# An antibody Fv against Streptomyces SsgA, one step at a time

The starting design is an antibody Fv that rests both variable domains on an SsgA family sporulation and cell division regulator from Streptomyces. Its heavy chain sits mainly against a helical surface, while its light chain reaches the neighboring loops. All structures and binding effects here are model predictions, and experiments might show something different.

Target sequence: MRSLSLTIHTIPEPKIRVPLKAEFHYAVADPLTVLVELRASPSDVVSWVISRDLLFDGTTEPSGLGDVRLWPSGSGTRRVMYMKLEAHGTSCLLEMDPEPLEKWLLETFALVHPGTELCDVDWHAVTAGLMSD

Starting design: VH: DVQLQESGPSLVKPSQTLSLTCSVTGDFFLELRISWIRKFPGNRLEYMGFVRQSGDTYYNPSLKSRISITRDTSKNQYYLDLNSVTTEDTATYYCANRLMLYWGQGTLVTVSA VL: DIVLTQSPATLSVTPGNSVSLSCRASQSVNGQLHWYQQKSHESPRLLIKYADDLVSGIPSRFSGSGSGTDFTLSINSVETEDFGMYFCQQNNSYTKTFGGGTKLEIK

Co-folded model of the target and the binder:
């Protein structure tokens, strides 16, 4: 398992940036997704499971669909990535540095190469289960 | 480093399918997806779409009914099919990596009766 | 689609002089604006990414600037190898779009 810890910001309204800790976790057993833990306080943690591909695309261009939207903004070294998360009628806007995340995601692609994420699935076991029902 | 090379026929008749191959060599995991771009006579560039190694695609809405982009990960090859071509599809076709930093050399396809 | 308008369409310059090429977007592209050079019979070459970030290996006489909808590529002391087409490209939407290009030619 690989983990990345970043201090990022939530943007509750224009011109207000509140720091929070984000932790990104990748496990070979769950090769298509990244667990994102957002810690507002020691006891206040929110978790999201986000597609690895969508998260990686979001570091350089608009990405995501529905409840998860990602897009970069800004020029050169002042570039940031925004992540908008929507759940239960509320939304949260996050701002972070895309570069450490992009580098970390490349490490995850070295562990499980793109397009090979499902190669270890036992398709005989899956097929047998479906047919026995 | 990554090297890309387009291949396929240089002449296609109207109403036929234009089929091209992009062959990719170099560091495999850096090529999470391959894009196709074409350049018309008169220097207008059009982004056509991409395919990820997972098989996921995005197509330019202007081409959506006619375009198919696929891949064969075992051969590290990516394919463009454009159906029902007309003379307006005459262009130089390029494949490029995710960031469009590495481009193939391009292949001119003429659509002519 | 986001329309990119480049001006001038053609720019004639004597080697050694400096030039600026303009790209205007129909809406803000949030700094996601890139510049390409394409010489005759070659593929496009990325020069500048994210408006002002010079790509490794590109000569320092190239620079980019701008924000919002207005962007500029500058070439300080043009060399004979710089003649060709220049395109801006935006990456702020799923459908990437290119400008119509500026041809840089010898005066």
């Amino acid at each position: 398992m690989r983990s990345l810890s970043l201090t990022i910001h939530t943007i509750p309204e224009p011109k207000i940036r509140v720091p929070l800790k984000a932790e990104f976790h990748y496990a070979v057993a769950d090769p298509l997704t990244v667990l994102v833990e957002l810690r507002a306080s020691p006891s206040d943690v929110v978790s999201w499971v986000i597609s690895r591909d969508l998260l990686f695309d979001g570091t350089t261009e608009p990405s995501g669909l529905g409840d998860v939207r990602l897009w970069p903004s800004g020029s050169g070294t002042r570039r940031v990535m925004y992540m908008k998360l929507e759940a239960h009628g509320t939304s949260c806007l996050l701002e972070m540095d895309p570069e450490p995340l992009e580098k970390w995601l490349l490490e995850t692609f070295a562990l499980v190469h793109p397009g090979t994420e499902l190669c270890d699935v036992d398709w005989h076991a899956v097929t047998a289960g479906l047919m026995s029902d | 480093d990554v090297q890309l090379q387009e291949s396929g026929p240089s002449l296609v008749k109207p109403s036929q399918t234009l089929s091209l191959t992009c062959s990719v060599t170099g560091d495999f995991f850096l090529e999470l997806r391959i894009s196709w771009i074409r350049k018309f006579p008169g220097n207008r560039l059009e982004y056509m779409g991409f395919v990820r190694q997972s098989g996921d695609t995005y197509y330019n809405p202007s081409l959506k009914s006619r375009i198919s982009i696929t891949r064969d990960t075992s051969k590290n090859q990516y394919y463009l099919d454009l159906n029902s071509v007309t003379t307006e599809d005459t262009a130089t076709y390029y494949c490029a990596n995710r960031l469009m930093l590495y481009w193939g050399q391009g292949t001119l396809v003429t659509v002519s009766a | 689609d986001i329309v990119l308008t480049q001006s001038p369409a053609t720019l004639s310059v004597t080697p050694g002089n400096s030039v600026s090429l303009s790209c205007r977007a129909s809406q803000s592209v949030n700094g996601q604006l890139h510049w390409y050079q394409q010489k005759s019979h070659e593929s496009p070459r990325l020069l500048i990414k994210y408006a002002d970030d010079l790509v490794s290996g590109i000569p320092s006489r190239f620079s980019g600037s701008g924000s919002g909808t207005d962007f500029t590529l500058s070439i300080n002391s043009v060399e004979t190898e710089d003649f060709g087409m220049y395109f801006c490209q935006q990456n702020n939407s799923y459908t990437k779009t290119f400008g119509g290009g500026t041809k840089l030619e010898i005066k």

Residues are numbered sequentially along each chain, rather than by an antibody scheme. Heavy-chain Arg33, Arg52 and Arg98 and light-chain Lys96 face an acidic patch made of target Asp57, Glu61 and Glu102. CDR-L1 and CDR-L2 hydrogen-bond to the target backbone at Gly74 and Gly76. Each step mutates the working design, meaning the best so far, and is compared with it.

## CDR-H3 and the light-chain loops

Q: What does heavy-chain p.Arg98Tyr + light-chain p.Tyr94Ser do?

A: Predicted affinity falls sharply. In CDR-H3, Arg98 lies against target Phe56 and Thr60, hydrogen-bonds to Thr60 and forms a salt bridge with Glu102. Tyrosine keeps only the Phe56 contact. In CDR-L3, Tyr94 rests on target Pro62 and Ser63 and hydrogen-bonds to the Gly64 backbone, whereas the small serine finds no lasting partner. Either loss could explain the result, and neither mutation is kept.

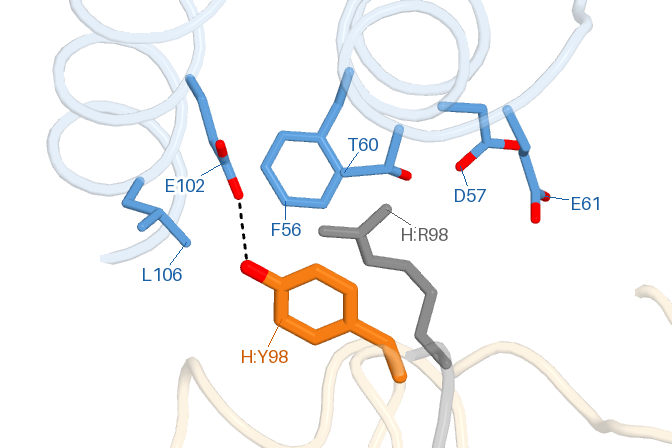
Heavy-chain p.Arg98Tyr near target Phe56, Thr60 and Glu102, with the old side chain gray, the new one orange and target residues blue. Dashes in these pictures mark polar contacts in a single prediction; only those that persist from model to model count as bonds in the text.

Q: How does light-chain p.Gly31Ala, in CDR-L1, fare?

A: It scores far below the working design and is dropped. Glycine only grazes target Gly74 and Ser75, and alanine grazes Gly74. Next door, however, light-chain Asn30 loses its contact with target Ser73 and its backbone hydrogen bond to Gly74. Heavy-chain Arg98 also loses its salt bridge, and new hydrogen bonds elsewhere do not compensate. Glycine allows backbone shapes that other residues resist, so this loop may need it to sit properly.

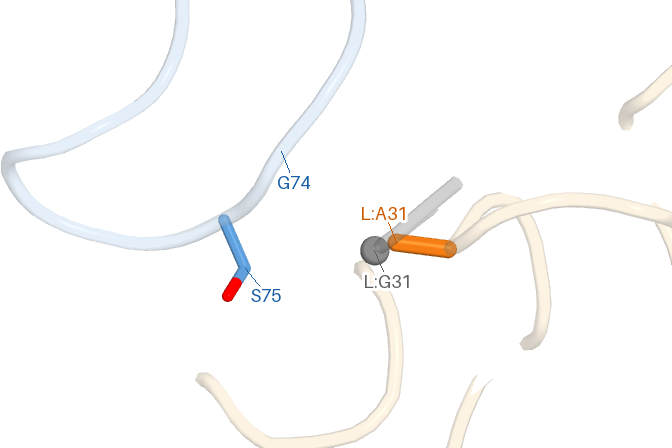
Light-chain p.Gly31Ala beside target Gly74 and Ser75.

## CDR-H1 and CDR-H2 near target Asp53

Q: What happens with heavy-chain p.Leu32Arg?

A: Predicted binding is about the same, so leucine stays. This CDR-H1 side chain nestles against target Phe56, Phe109 and Pro114. Arginine preserves those contacts and adds a salt bridge to target Asp53. The cost of pulling charged groups out of water may cancel the benefit of pairing them.

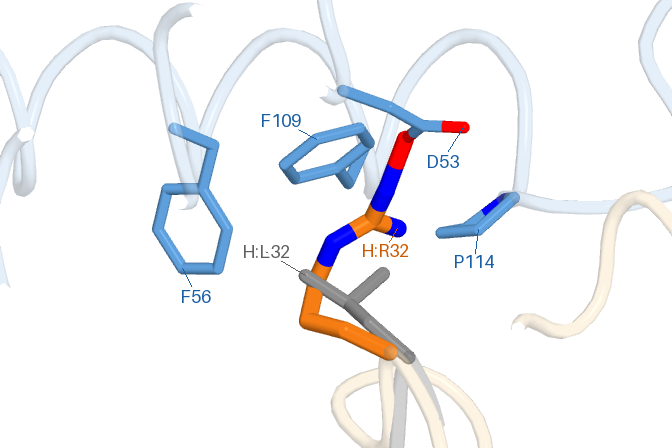
Heavy-chain p.Leu32Arg among target Asp53, Phe56, Phe109 and Pro114.

Q: What is the effect of heavy-chain p.Ser54Gly?

A: It scores level with the working design and is not adopted. In CDR-H2, serine brushes target Asp53 and Gly115, while glycine brushes only Gly115. The hydroxyl appears to contribute little in this setting.

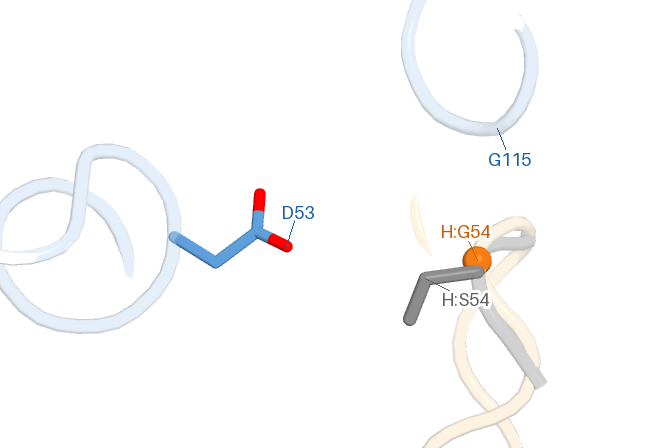
Heavy-chain p.Ser54Gly with target Asp53 and Gly115.

Q: What comes of heavy-chain p.Glu31Leu + p.Arg52Leu?

A: The pair is predicted to boost binding, and both mutations join the working design. Position 31 in CDR-H1 has no persistent target contact as either residue. In CDR-H2, Arg52 gives up its packing against target Asp53 and its salt bridge with Asp57, leaving a leucine that just skims Asp57.

Around them, heavy-chain Phe28 settles against target His113 and Pro114, and heavy-chain Arg33 against target Glu61. Heavy-chain Asp56 no longer sits near the like charge of target Asp53, though light-chain Asn30 loses its packing with target Ser73. Better surrounding contacts and less repulsion may outweigh the losses, but neither mutation can be credited alone.

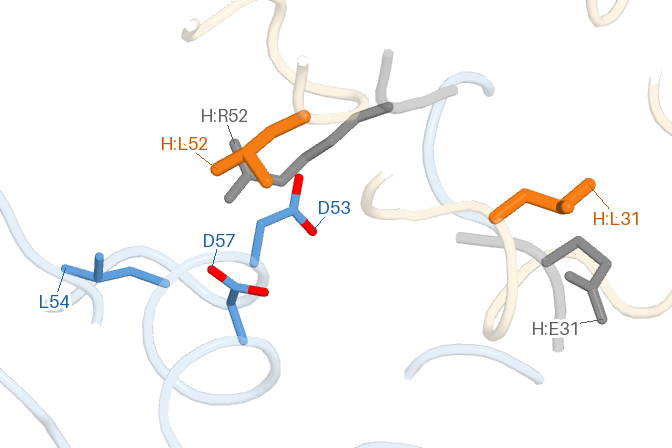
Heavy-chain p.Glu31Leu + p.Arg52Leu with target Asp53, Leu54 and Asp57.

## The light chain along the target loops

Q: What does light-chain p.Lys96Asn do?

A: This variant is predicted to bind more weakly, so lysine remains. From CDR-L3, Lys96 forms a salt bridge with target Glu61, while the shorter, neutral asparagine makes no stable contact. Heavy-chain Gln53 also comes away from target Pro114. The missing charge pair is the simplest explanation.

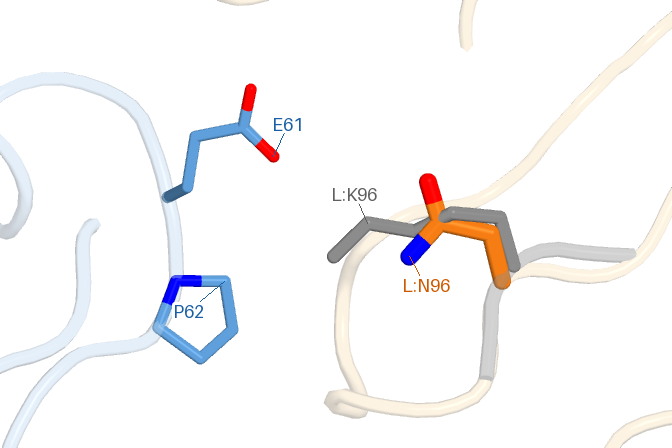
Light-chain p.Lys96Asn near target Glu61 and Pro62.

Q: How does light-chain p.Gly31Asp compare?

A: Predicted affinity falls steeply, and the mutation is discarded. Glycine lies lightly against target Gly74 and Ser75, but the aspartate variant cannot be placed reliably on the target, so its contacts are unknown. Since uncharged alanine also fares badly, limited room or backbone geometry is a likelier cause than charge alone.

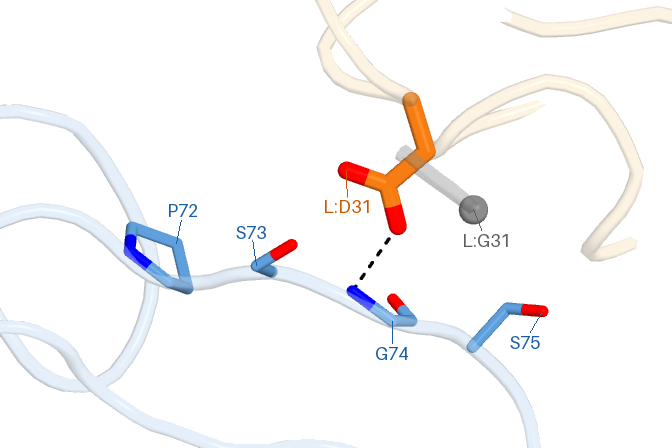
Light-chain p.Gly31Asp beside target Pro72, Ser73, Gly74 and Ser75.

## CDR-H1 across the helical surface

Q: What happens with heavy-chain p.Phe28Leu?

A: Predicted affinity holds roughly steady, and phenylalanine stays. Its ring lies against target Phe109, His113 and Pro114, whereas leucine hardly reaches Pro114. Neighboring heavy-chain Phe29 now packs against that proline, which may make up the difference.

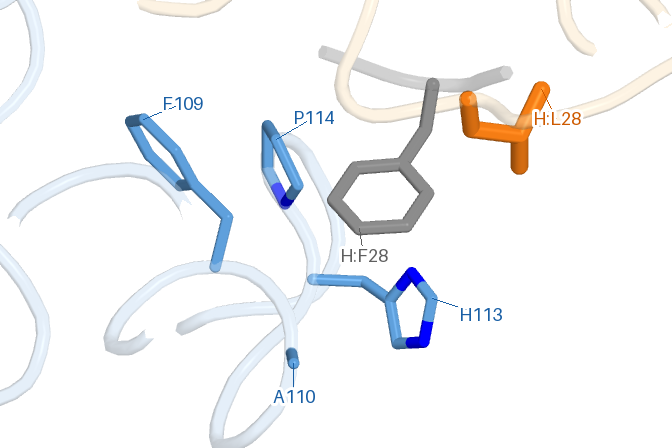
Heavy-chain p.Phe28Leu with target Phe109, Ala110, His113 and Pro114.

Q: What is the effect of heavy-chain p.Arg33Leu?

A: It is predicted to diminish binding greatly and is not kept. Arg33 forms a salt bridge with target Asp57 and lies along Glu61. With leucine, no dependable binding arrangement emerges. A short hydrocarbon side chain probably suits these carboxylates poorly, since it offers neither charge nor hydrogen bonds.

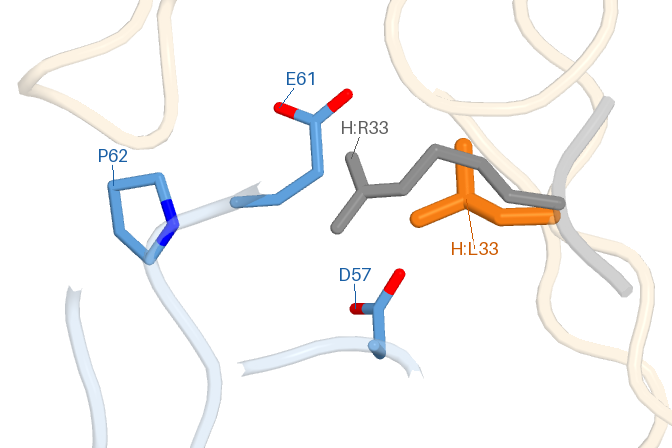
Heavy-chain p.Arg33Leu, laid onto the working design's pose, near target Asp57, Glu61 and Pro62.

## CDR-H3, CDR-L2 and CDR-L3

Q: What comes of heavy-chain p.Leu99Gly + light-chain p.Asp53Gln?

A: The pair scores below the working design, and both are set aside. In CDR-H3, Leu99 makes a backbone hydrogen bond to target Glu61, which fades to a glancing contact with glycine. In CDR-L2, position 53 only brushes target Gly76 either way. Heavy-chain Phe29 gains contact with target Ala110, and light-chain Asp52 hydrogen-bonds to target Ser75, without rescuing the result. Glycine may loosen CDR-H3, although this step cannot separate the mutations.

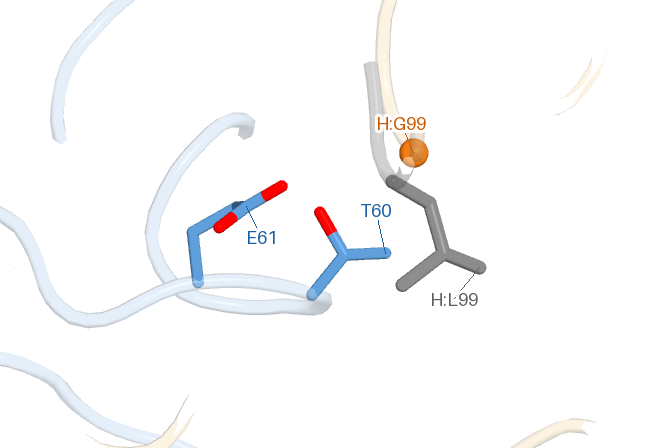
Heavy-chain p.Leu99Gly beside target Thr60 and Glu61.

Q: How does heavy-chain p.Arg98Leu fare?

A: It is predicted to bind far more weakly, so arginine stays. In the working design, Arg98 packs against target Phe56 and Thr60, hydrogen-bonds to Thr59 and Thr60, and pairs with Glu102. The leucine variant yields no trustworthy placement. Together with the earlier tyrosine variant, this suggests that nonpolar packing cannot replace arginine's charged, hydrogen-bonding tip.

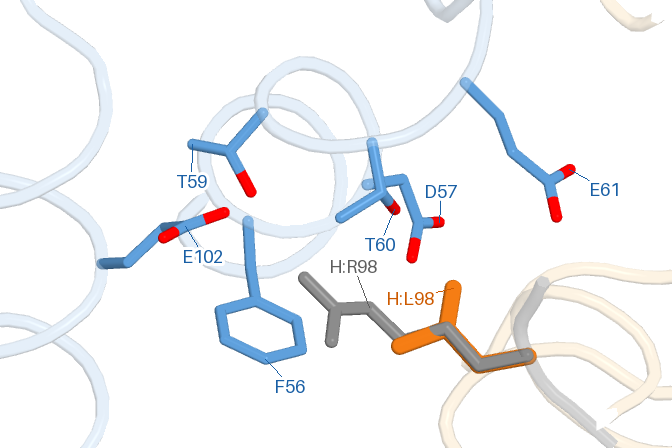
Heavy-chain p.Arg98Leu among target Phe56, Thr59, Thr60 and Glu102.

Q: What does light-chain p.Asn92Leu do?

A: Predicted affinity rises, and the mutation is carried forward. Both residues at this CDR-L3 position make only faint contact with target Pro62, and neighboring light-chain Asn91 actually loses a hydrogen bond to target Glu61. The contacts do not explain the gain.

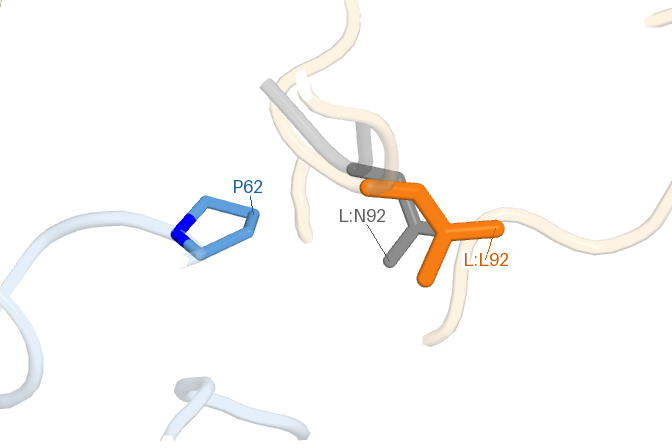
Light-chain p.Asn92Leu next to target Pro62.

## CDR-H1 near target Phe56 and Asp57

Q: What happens with heavy-chain p.Leu32Gly?

A: The variant is predicted to bind more tightly and becomes the working design. Leucine contacts target Asp53, Phe56, Phe109 and Pro114, while glycine scarcely meets Phe56. In exchange, heavy-chain Gln53 and Ser54 gain backbone hydrogen bonds to target Asp53, and Ser54 packs against it. Removing the side chain may let CDR-H2 settle closer, an opening that neither leucine nor the bulky arginine tried earlier would offer.

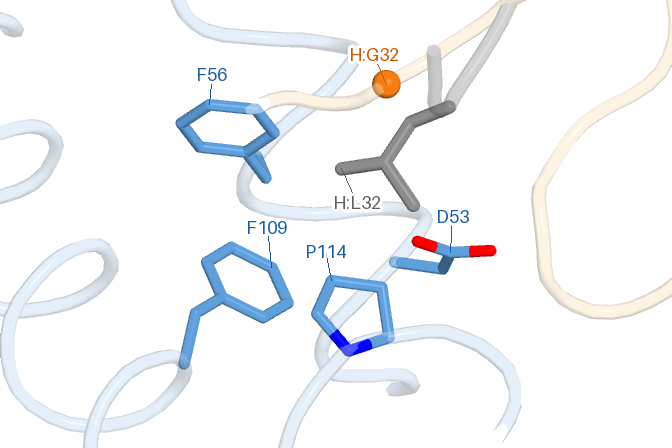
Heavy-chain p.Leu32Gly with target Asp53, Phe56, Phe109 and Pro114.

Q: What is the effect of heavy-chain p.Arg33Met?

A: It scores far below the working design and is dropped. Here Arg33 forms salt bridges with target Asp57 and Glu61, lies along Glu61 and hydrogen-bonds to the Pro62 backbone. The methionine variant has no convincing bound position. Methionine is long and flexible yet fares like leucine, suggesting that the site needs charge and hydrogen-bond donors as well as reach.

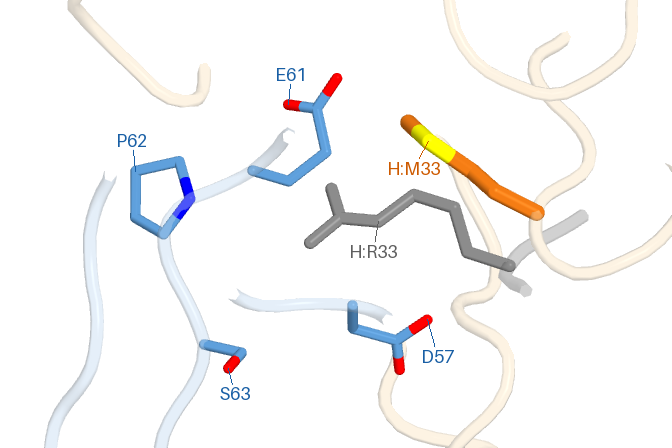
Heavy-chain p.Arg33Met near target Asp57, Glu61, Pro62 and Ser63.

## The whole interface

The best design carries heavy-chain p.Glu31Leu + p.Leu32Gly + p.Arg52Leu and light-chain p.Asn92Leu. It scores far above the starting design, and its interface is predicted with confidence.

Final design: VH: DVQLQESGPSLVKPSQTLSLTCSVTGDFFLLGRISWIRKFPGNRLEYMGFVLQSGDTYYNPSLKSRISITRDTSKNQYYLDLNSVTTEDTATYYCANRLMLYWGQGTLVTVSA VL: DIVLTQSPATLSVTPGNSVSLSCRASQSVNGQLHWYQQKSHESPRLLIKYADDLVSGIPSRFSGSGSGTDFTLSINSVETEDFGMYFCQQNLSYTKTFGGGTKLEIK

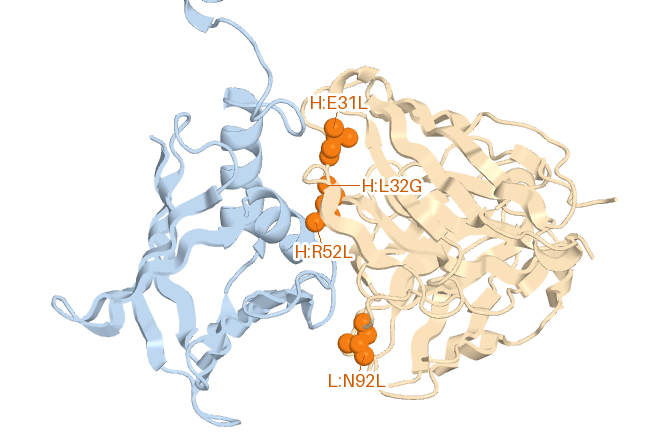
The final complex, with the target pale blue, the binder pale orange and side chains that differ from the start as orange spheres.

The predictions favor precisely placed positive charges: heavy-chain Arg33 at target Asp57 and Glu61, heavy-chain Arg98 at target Thr59, Thr60 and Glu102, and light-chain Lys96 at target Glu61. Every variant with an uncharged replacement at these positions scores lower. Positive charge is not rewarded everywhere, however, since arginine adds nothing evident at heavy-chain 32 and the best design does without it at heavy-chain 52.

They also favor glycine at light-chain 31, beside the target's Gly74 loop, and at heavy-chain 32, where it accompanies backbone hydrogen bonding from CDR-H2 to target Asp53. Leucine is preferred at light-chain 92 and, as a pair, at heavy-chain 31 and 52. Light-chain Asn30, Gln32, Tyr50, Asp52 and Asn91 hold the target backbone, though none is tested by mutation. Aromatic light-chain Tyr94 and hydrophobic heavy-chain Leu99 look worth keeping, on the evidence of paired mutations only. Above all, the predictions argue against neutralizing the anchoring charges or adding a side chain at light-chain 31.